Side-chain substitutions in a nanobody against a DUF5659 domain

A lone tryptophan sits in a loop near the end of the target, a DUF5659 domain-containing protein from a marine sediment metagenome. The binder is a nanobody, numbered sequentially along its chain. Every structure and binding effect described here is computed, and none is measured.

Target sequence: MYKTSDTALAAFLVTQGFPLDAIDYANPRYEFIFSDGNLDVDKIKEAATNYLIGEARVDPAVYNRVLRKLTKIVRVQGRWEQ

Starting nanobody: QVQLQESGGGLVMTGGSLRLSCAVSGRTGDSYFIAWFRQAPGKEREFVSGMALNTDNTYSADSVKDRFTISRDKTKNTVYLQMNSLKPEDTAVYYCAAIPIDDLLYYKSVGAYAYWGQGTQVTVSS

A model of the two together, with the target as the first chain:
Amino acid sequence: MYKTSDTALAAFLVTQGFPLDAIDYANPRYEFIFSDGNLDVDKIKEAATNYLIGEARVDPAVYNRVLRKLTKIVRVQGRWEQ
Amino acid sequence: QVQLQESGGGLVMTGGSLRLSCAVSGRTGDSYFIAWFRQAPGKEREFVSGMALNTDNTYSADSVKDRFTISRDKTKNTVYLQMNSLKPEDTAVYYCAAIPIDDLLYYKSVGAYAYWGQGTQVTVSS
């Protein structure tokens, strides 16, 4: 299982083909969950590391669409809980 | 816009192997996540294995991850499911499905996928 509250990182992971499993809203800050147990967790961690150190490559149009979708999803849920 | 055609199903003995093929045709300008699902008699359709075609990253369900391998041949636009150490419990119709990467959220859900093949029967006998 891999979790992050960083929406930009989560969008990058989805764009790299790591499917999102769930969004956990139970805490003050939501968490994106990548919980597929058959995927090598090391591949997810490697992709996340490449993102953080500036070595990631994406199609910017695809990334922007995914980022907008995830941002909208968490914004709508946040308004309902407030 | 995208058409998917499965092949390679058949009858095999317990412990045997099969390789399923999913030929991808039509408009392929978008990048896709390609997944295999299966449906045993009387059961819901379930995720088996999937691949992101832009990165070649792969997923497999826990029940098959040690026995099934997803791969592809870019030159033939074909995704493969290599099934080893087959068990009677693997008997099902196997379906290939596709969704654009930018729509990929809940990859195990049948309803998440926009395009489906017709299915190929796999029967594993004792």

Each round makes substitutions in the baseline, the best design so far. The starting nanobody is the first baseline, and the modelling cannot place it reliably on the target, so its contacts are unknown.

Round 1 tries T58R/L105R, replacing a threonine in CDR2 and a leucine in CDR3 with arginines. For this variant, we'd expect weaker binding than the baseline's. Its position is also uncertain, so no contact explains the loss.

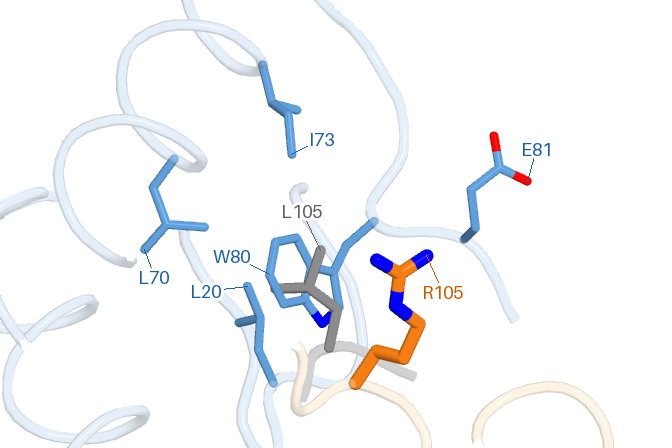
L105R near target L70, I73 and W80, with the old side chain gray, the new one orange and target residues blue. These views use one predicted model apiece and draw its polar contacts as dashes; some don't hold up in repeat predictions, and the text doesn't count them.

Round 2 tries A52I/N57D, adding bulk and a negative charge to CDR2. There is reason to expect that the pair weakens binding. No dependable interface emerges, and the baseline stays.

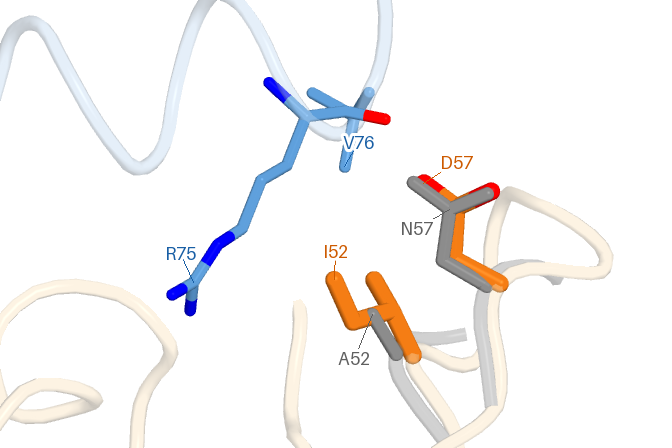
A52I/N57D near target R75 and V76, with the old binder laid onto the new pose.

Round 3 combines N57D in CDR2 with D102E, which lengthens an acidic side chain in CDR3. This binder is predicted to engage the target less tightly than the baseline does. Both variants with N57D fare poorly, but neither isolates it or has a trustworthy pose.

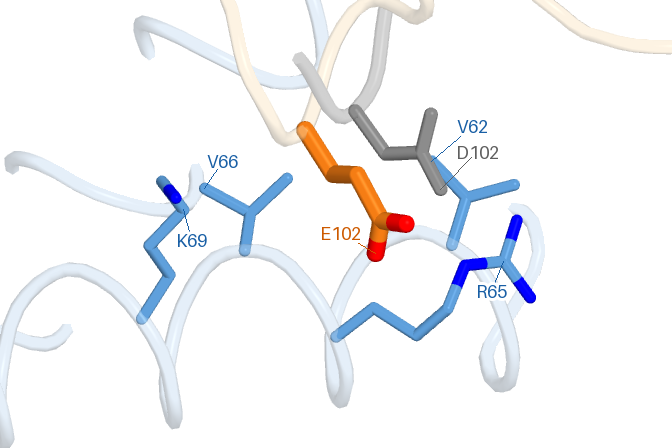
D102E near target V62, R65, V66 and K69.

Round 4 tries Y59M/Y107I, trading tyrosines in CDR2 and CDR3 for nonaromatic, hydrophobic residues. Predicted binding moves neither up nor down. The placement remains unresolved, and the pair is not kept.

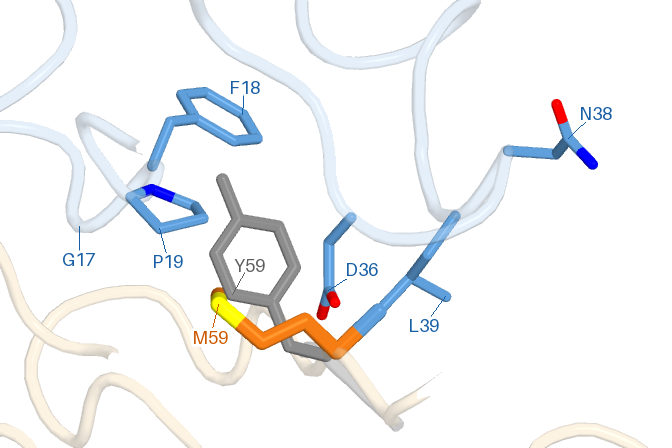
Y59M near target G17, P19, D36 and N38.

Round 5 tries L105Y/Y107D, putting a ring at one CDR3 position and an acid in place of another ring. We'd expect this variant to bind more weakly than the baseline. There are no reliable contacts to say why.

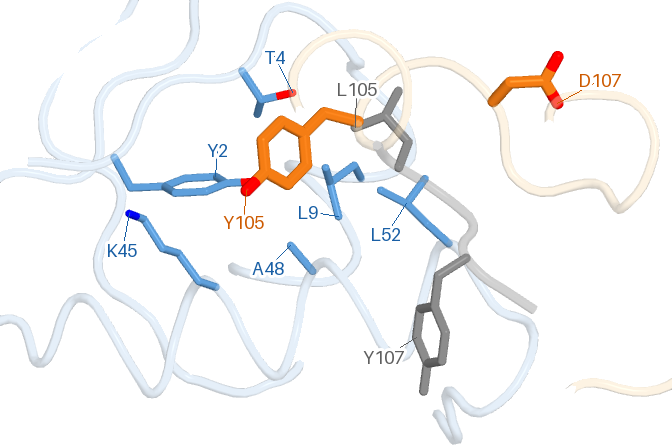
L105Y/Y107D near target Y2, K45 and L52, with the old binder laid onto the new pose.

Round 6 tries K108R in CDR3, keeping the positive charge but spreading it over a broader group. The calculations suggest that it weakens binding. Lysine stays, though the uncertain pose offers no reason for the preference.

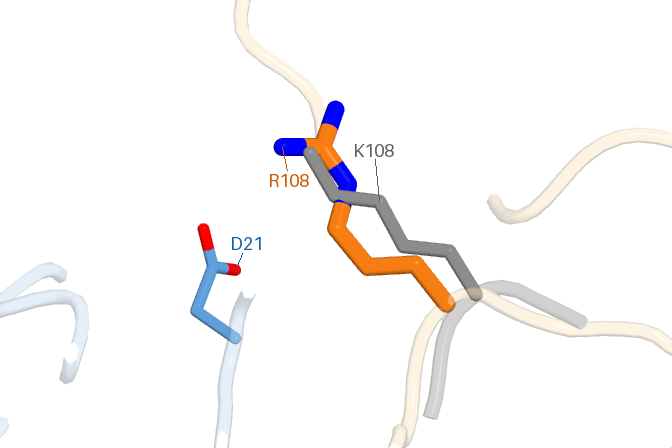
K108R near target D21, with the old binder laid onto the new pose.

Round 7 tries N57K/L105F, a positive charge in CDR2 and an aromatic ring in CDR3. The modelled binder holds the target less tightly than the baseline does. Again it finds no settled position.

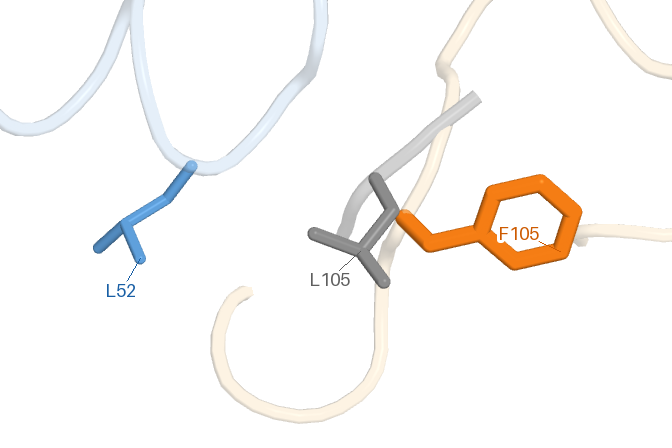
L105F near target L52, with the old binder laid onto the new pose.

Round 8 tries I101V/L104E, trimming one hydrophobic CDR3 residue and making another acidic. The predicted direction of binding is downward. Losing a leucine could cost nonpolar contact, but no credible pose supports that guess.

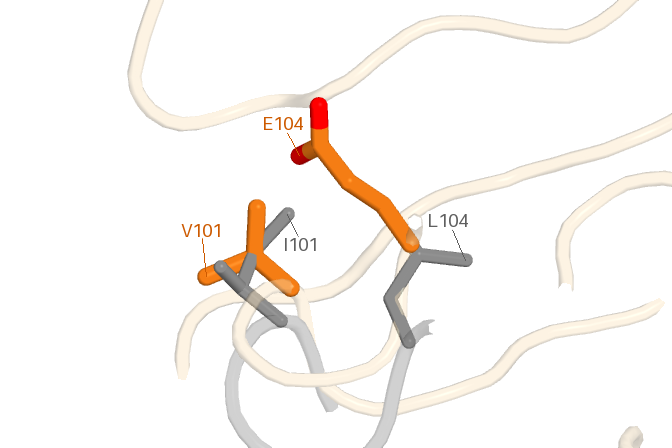
I101V/L104E, with the old binder laid onto the new pose and no target residue close enough to draw.

Round 9 tries G29S/N54S, placing serines in CDR1 and CDR2. We'd expect binding on par with the baseline's. Binder S29 makes no lasting contact and S54 only grazes target Q16 and G17, so they seem to add little. The baseline is unchanged.

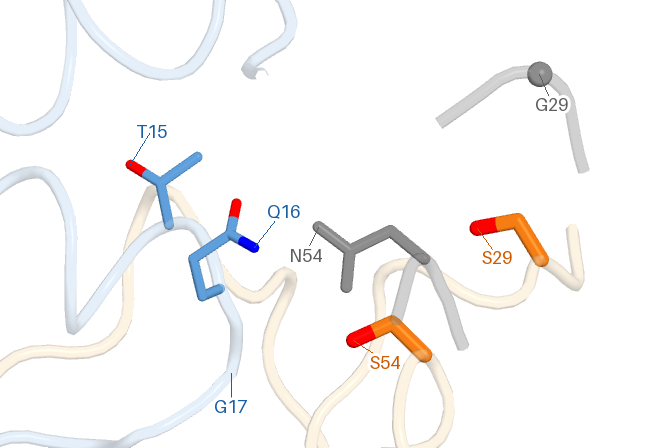
G29S/N54S near target T15, Q16 and G17.

Round 10 tries N54D/Y106H, turning a CDR2 amide into an acid and a CDR3 tyrosine into the smaller histidine. There is reason to expect weaker binding. The pose is too doubtful to show a cause.

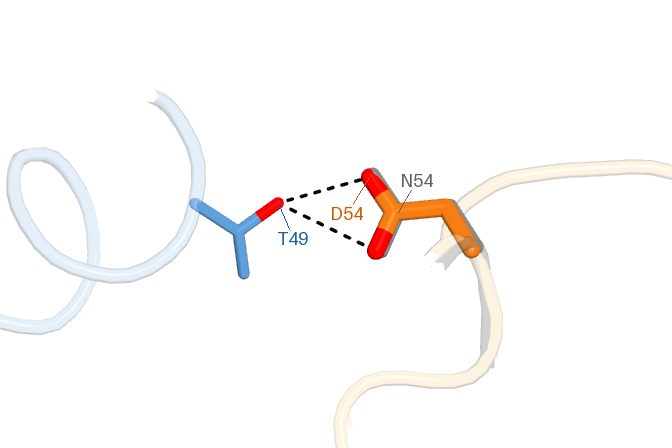
N54D near target T49, with the old binder laid onto the new pose.

Round 11 tries S31Y/F33Y in CDR1, replacing a small serine with a large ring and adding a hydroxyl to a phenylalanine. This binder is predicted to engage the target far more tightly, and it becomes the baseline. Binder Y31 lies against target T15, D59 and V62 and hydrogen-bonds to the backbone of D59, while binder Y33 rests on target P19. Tyrosine can cover nonpolar surface and satisfy a polar group at once, which plausibly anchors CDR1, though the two substitutions share the credit.

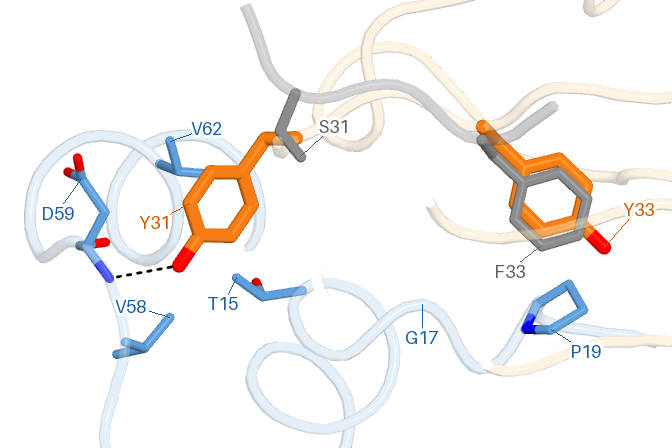
S31Y/F33Y near target T15, P19, D59 and V62.

Round 12 tries D103V in CDR3, where the aspartate only brushes target K69. Predicted binding goes down, so the aspartate stays. The valine finds no steady partner. Binder D102 gains a salt bridge to target K69 and binder L104 meets target V14 and K69, but binder I101 leaves target V14 and D102 stops packing against target R65. An acid probably suits this positively charged neighborhood better, even when its direct contact is light.

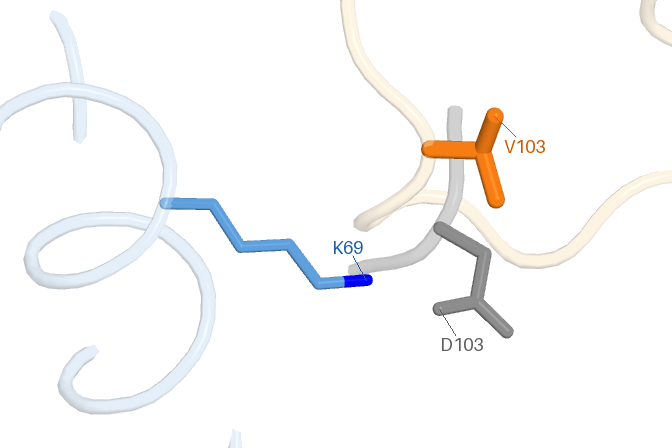
D103V near target K69.

Round 13 tries N57L/L105M. In CDR2, N57 hydrogen-bonds to the backbone of target Q16 and touches F18; in CDR3, L105 leans on target I73. We'd expect stronger binding than the baseline's, and both substitutions carry forward. Binder L57 gives up the hydrogen bond but lies against target Q16, F18 and K43. Binder M105 reaches target L20, K69 and L70, while binder L104 gains target G17 and I101 loses target V14. Better nonpolar fit is the likely benefit, with flexible methionine adapting to the surface, but neither substitution is tested alone.

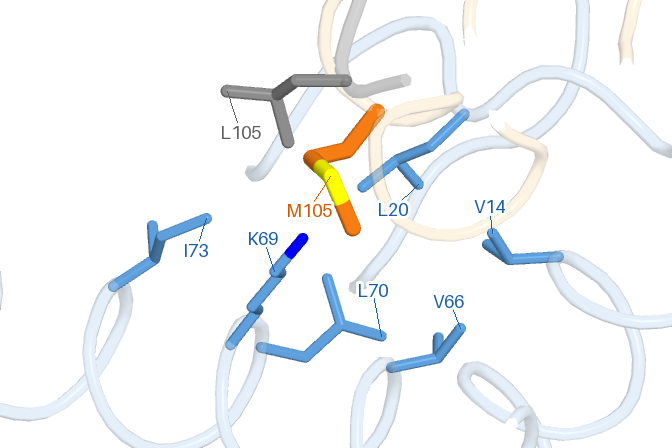
L105M near target L20, K69, L70 and I73.

Round 14 tries Y31L/N54L. Binder Y31 touches target D59 and V62 and hydrogen-bonds to the D59 backbone, and binder N54 hydrogen-bonds to the backbone of target T15. The calculations point to much weaker binding, and the pair is dropped. L31 has no stable contact, L54 lies against target T15 and V62, and the pose shifts. Binder Y32 and Y59 gain hydrogen bonds to the target backbone, but Y33 leaves target P19. Leucine side chains cannot form hydrogen bonds, so the loss of the original polar anchors may explain the fall.

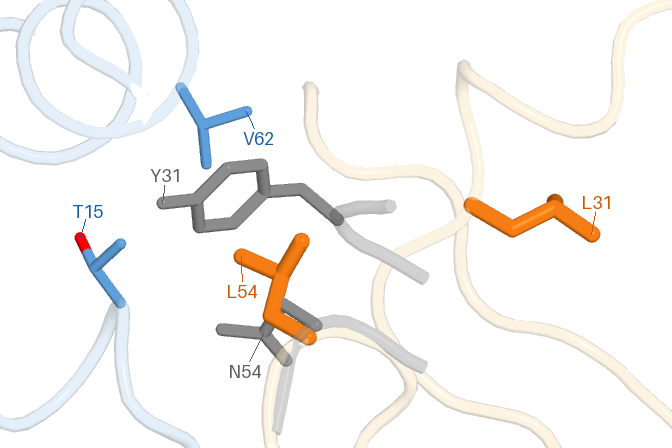
Y31L/N54L near target T15 and V62, with the old binder laid onto the new pose.

Round 15 tries I101V/D102E in CDR3, where I101 touches target T15 and D102 packs and forms a salt bridge with target R65. This binder is predicted to grip more tightly, and it becomes the baseline. V101 keeps the contact with target T15. E102 now pairs with both target R65 and K69, probably thanks to its longer reach, and binder L104 gains a backbone hydrogen bond with target L20. Each substitution appeared earlier in a losing pair, so partner and background may matter, and neither can claim this gain alone.

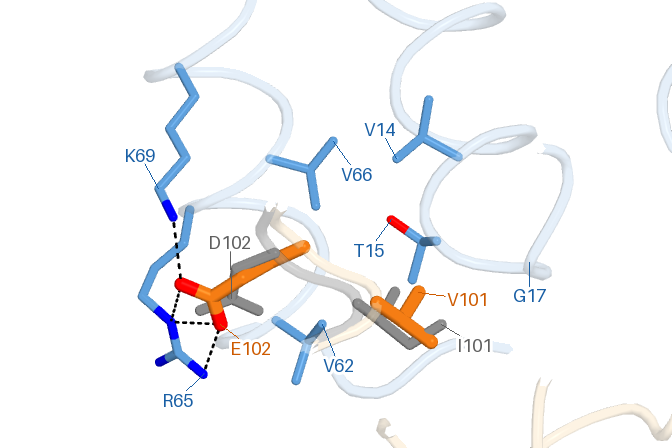
I101V/D102E near target T15, R65 and K69.

Round 16 tries Y106G, removing a CDR3 side chain that just skims target I73. Predicted binding moves upward, and the glycine joins the baseline. G106 itself scarcely meets target P19, but the pose shifts. Binder Y31 gains target V58, and Y33 moves from target P19 to G17, hydrogen-bonding to its backbone. Binder A52 and K65 lose contact with target G17 and N38, respectively. The benefit appears indirect: glycine's small size or backbone freedom may let the binder seat better.

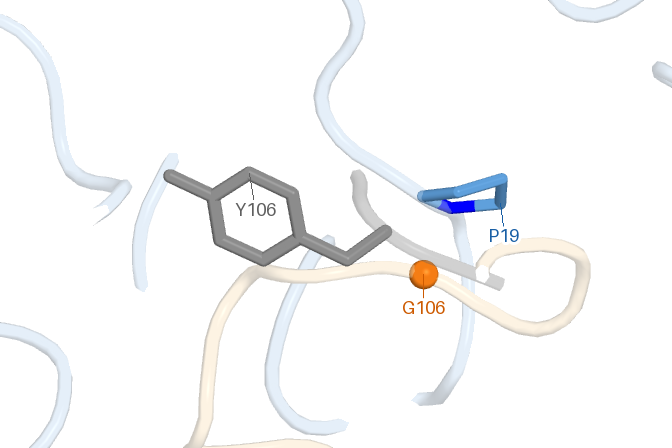
Y106G near target P19, with the old binder laid onto the new pose.

Round 17 tries T55I/G106T. In CDR2, T55 touches target Q16 and hydrogen-bonds to its backbone, while G106 in CDR3 is in faint contact with target P19. We'd expect much weaker binding than the baseline's. I55 lies against target Q16 and F18 without the hydrogen bond, and T106 has no lasting partner. Binder N54 swaps its bond to the target T15 backbone for one to Q16. Binder D103 loses a salt bridge to target K69, and binder L104 leaves target L70. A missing hydroxyl at 55, a more constrained CDR3, or both could be responsible.

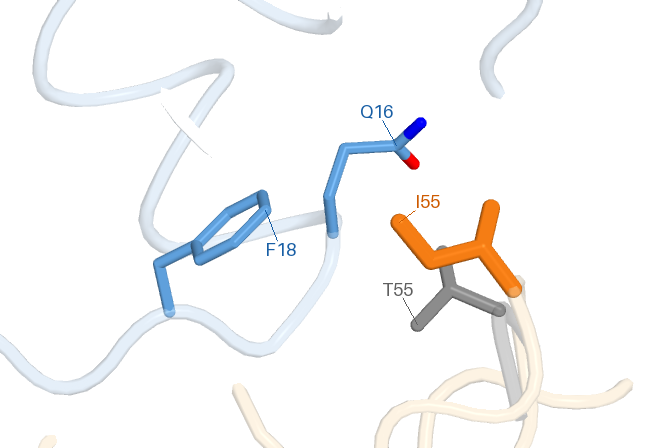
T55I near target Q16 and F18.

The best design is the round 16 baseline, carrying S31Y/F33Y/N57L/I101V/D102E/L105M/Y106G. It is predicted to bind far more strongly than the starting nanobody, with a confidently modelled interface.

Final nanobody: QVQLQESGGGLVMTGGSLRLSCAVSGRTGDYYYIAWFRQAPGKEREFVSGMALNTDLTYSADSVKDRFTISRDKTKNTVYLQMNSLKPEDTAVYYCAAIPVEDLMGYKSVGAYAYWGQGTQVTVSS

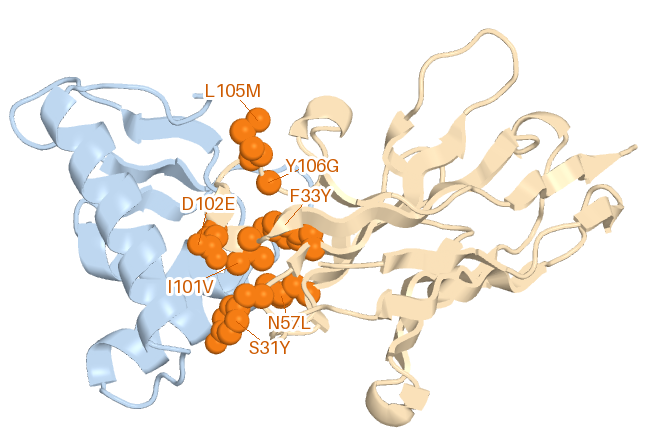
The final complex, with the target pale blue, the binder pale orange and side chains that differ from the start as orange spheres.

On this target, the predictions favor side chains that hydrogen-bond to exposed backbone. Binder Y31 does so at target D59 while covering T15, V58 and V62. Binder N54 and T55 bond to target T15 and Q16, and binder Y33 and Y59 to target G17. Alongside, binder Y107 bonds to target D36 and N38, and the backbone of framework S60 also meets target N38.

The predictions also favor acids at binder 102 and 103, facing target R65 and K69, with aliphatic residues around the polar contacts. Binder L57 covers target G17, F18 and K43, and V101 meets target T15. Binder L104 rests against target K69, L70 and the lone tryptophan, W80, while M105 ends up beside target E81. Glycine is the preferred residue of those tried at 106.

They argue against removing the acid at binder 103. They also discourage aliphatic replacements at 31, 54 and 55 and a side chain at 106, though much of that evidence comes from paired substitutions. Here, added nonpolar contact is not expected to pay when it costs several of the bonds that hold the loops in place.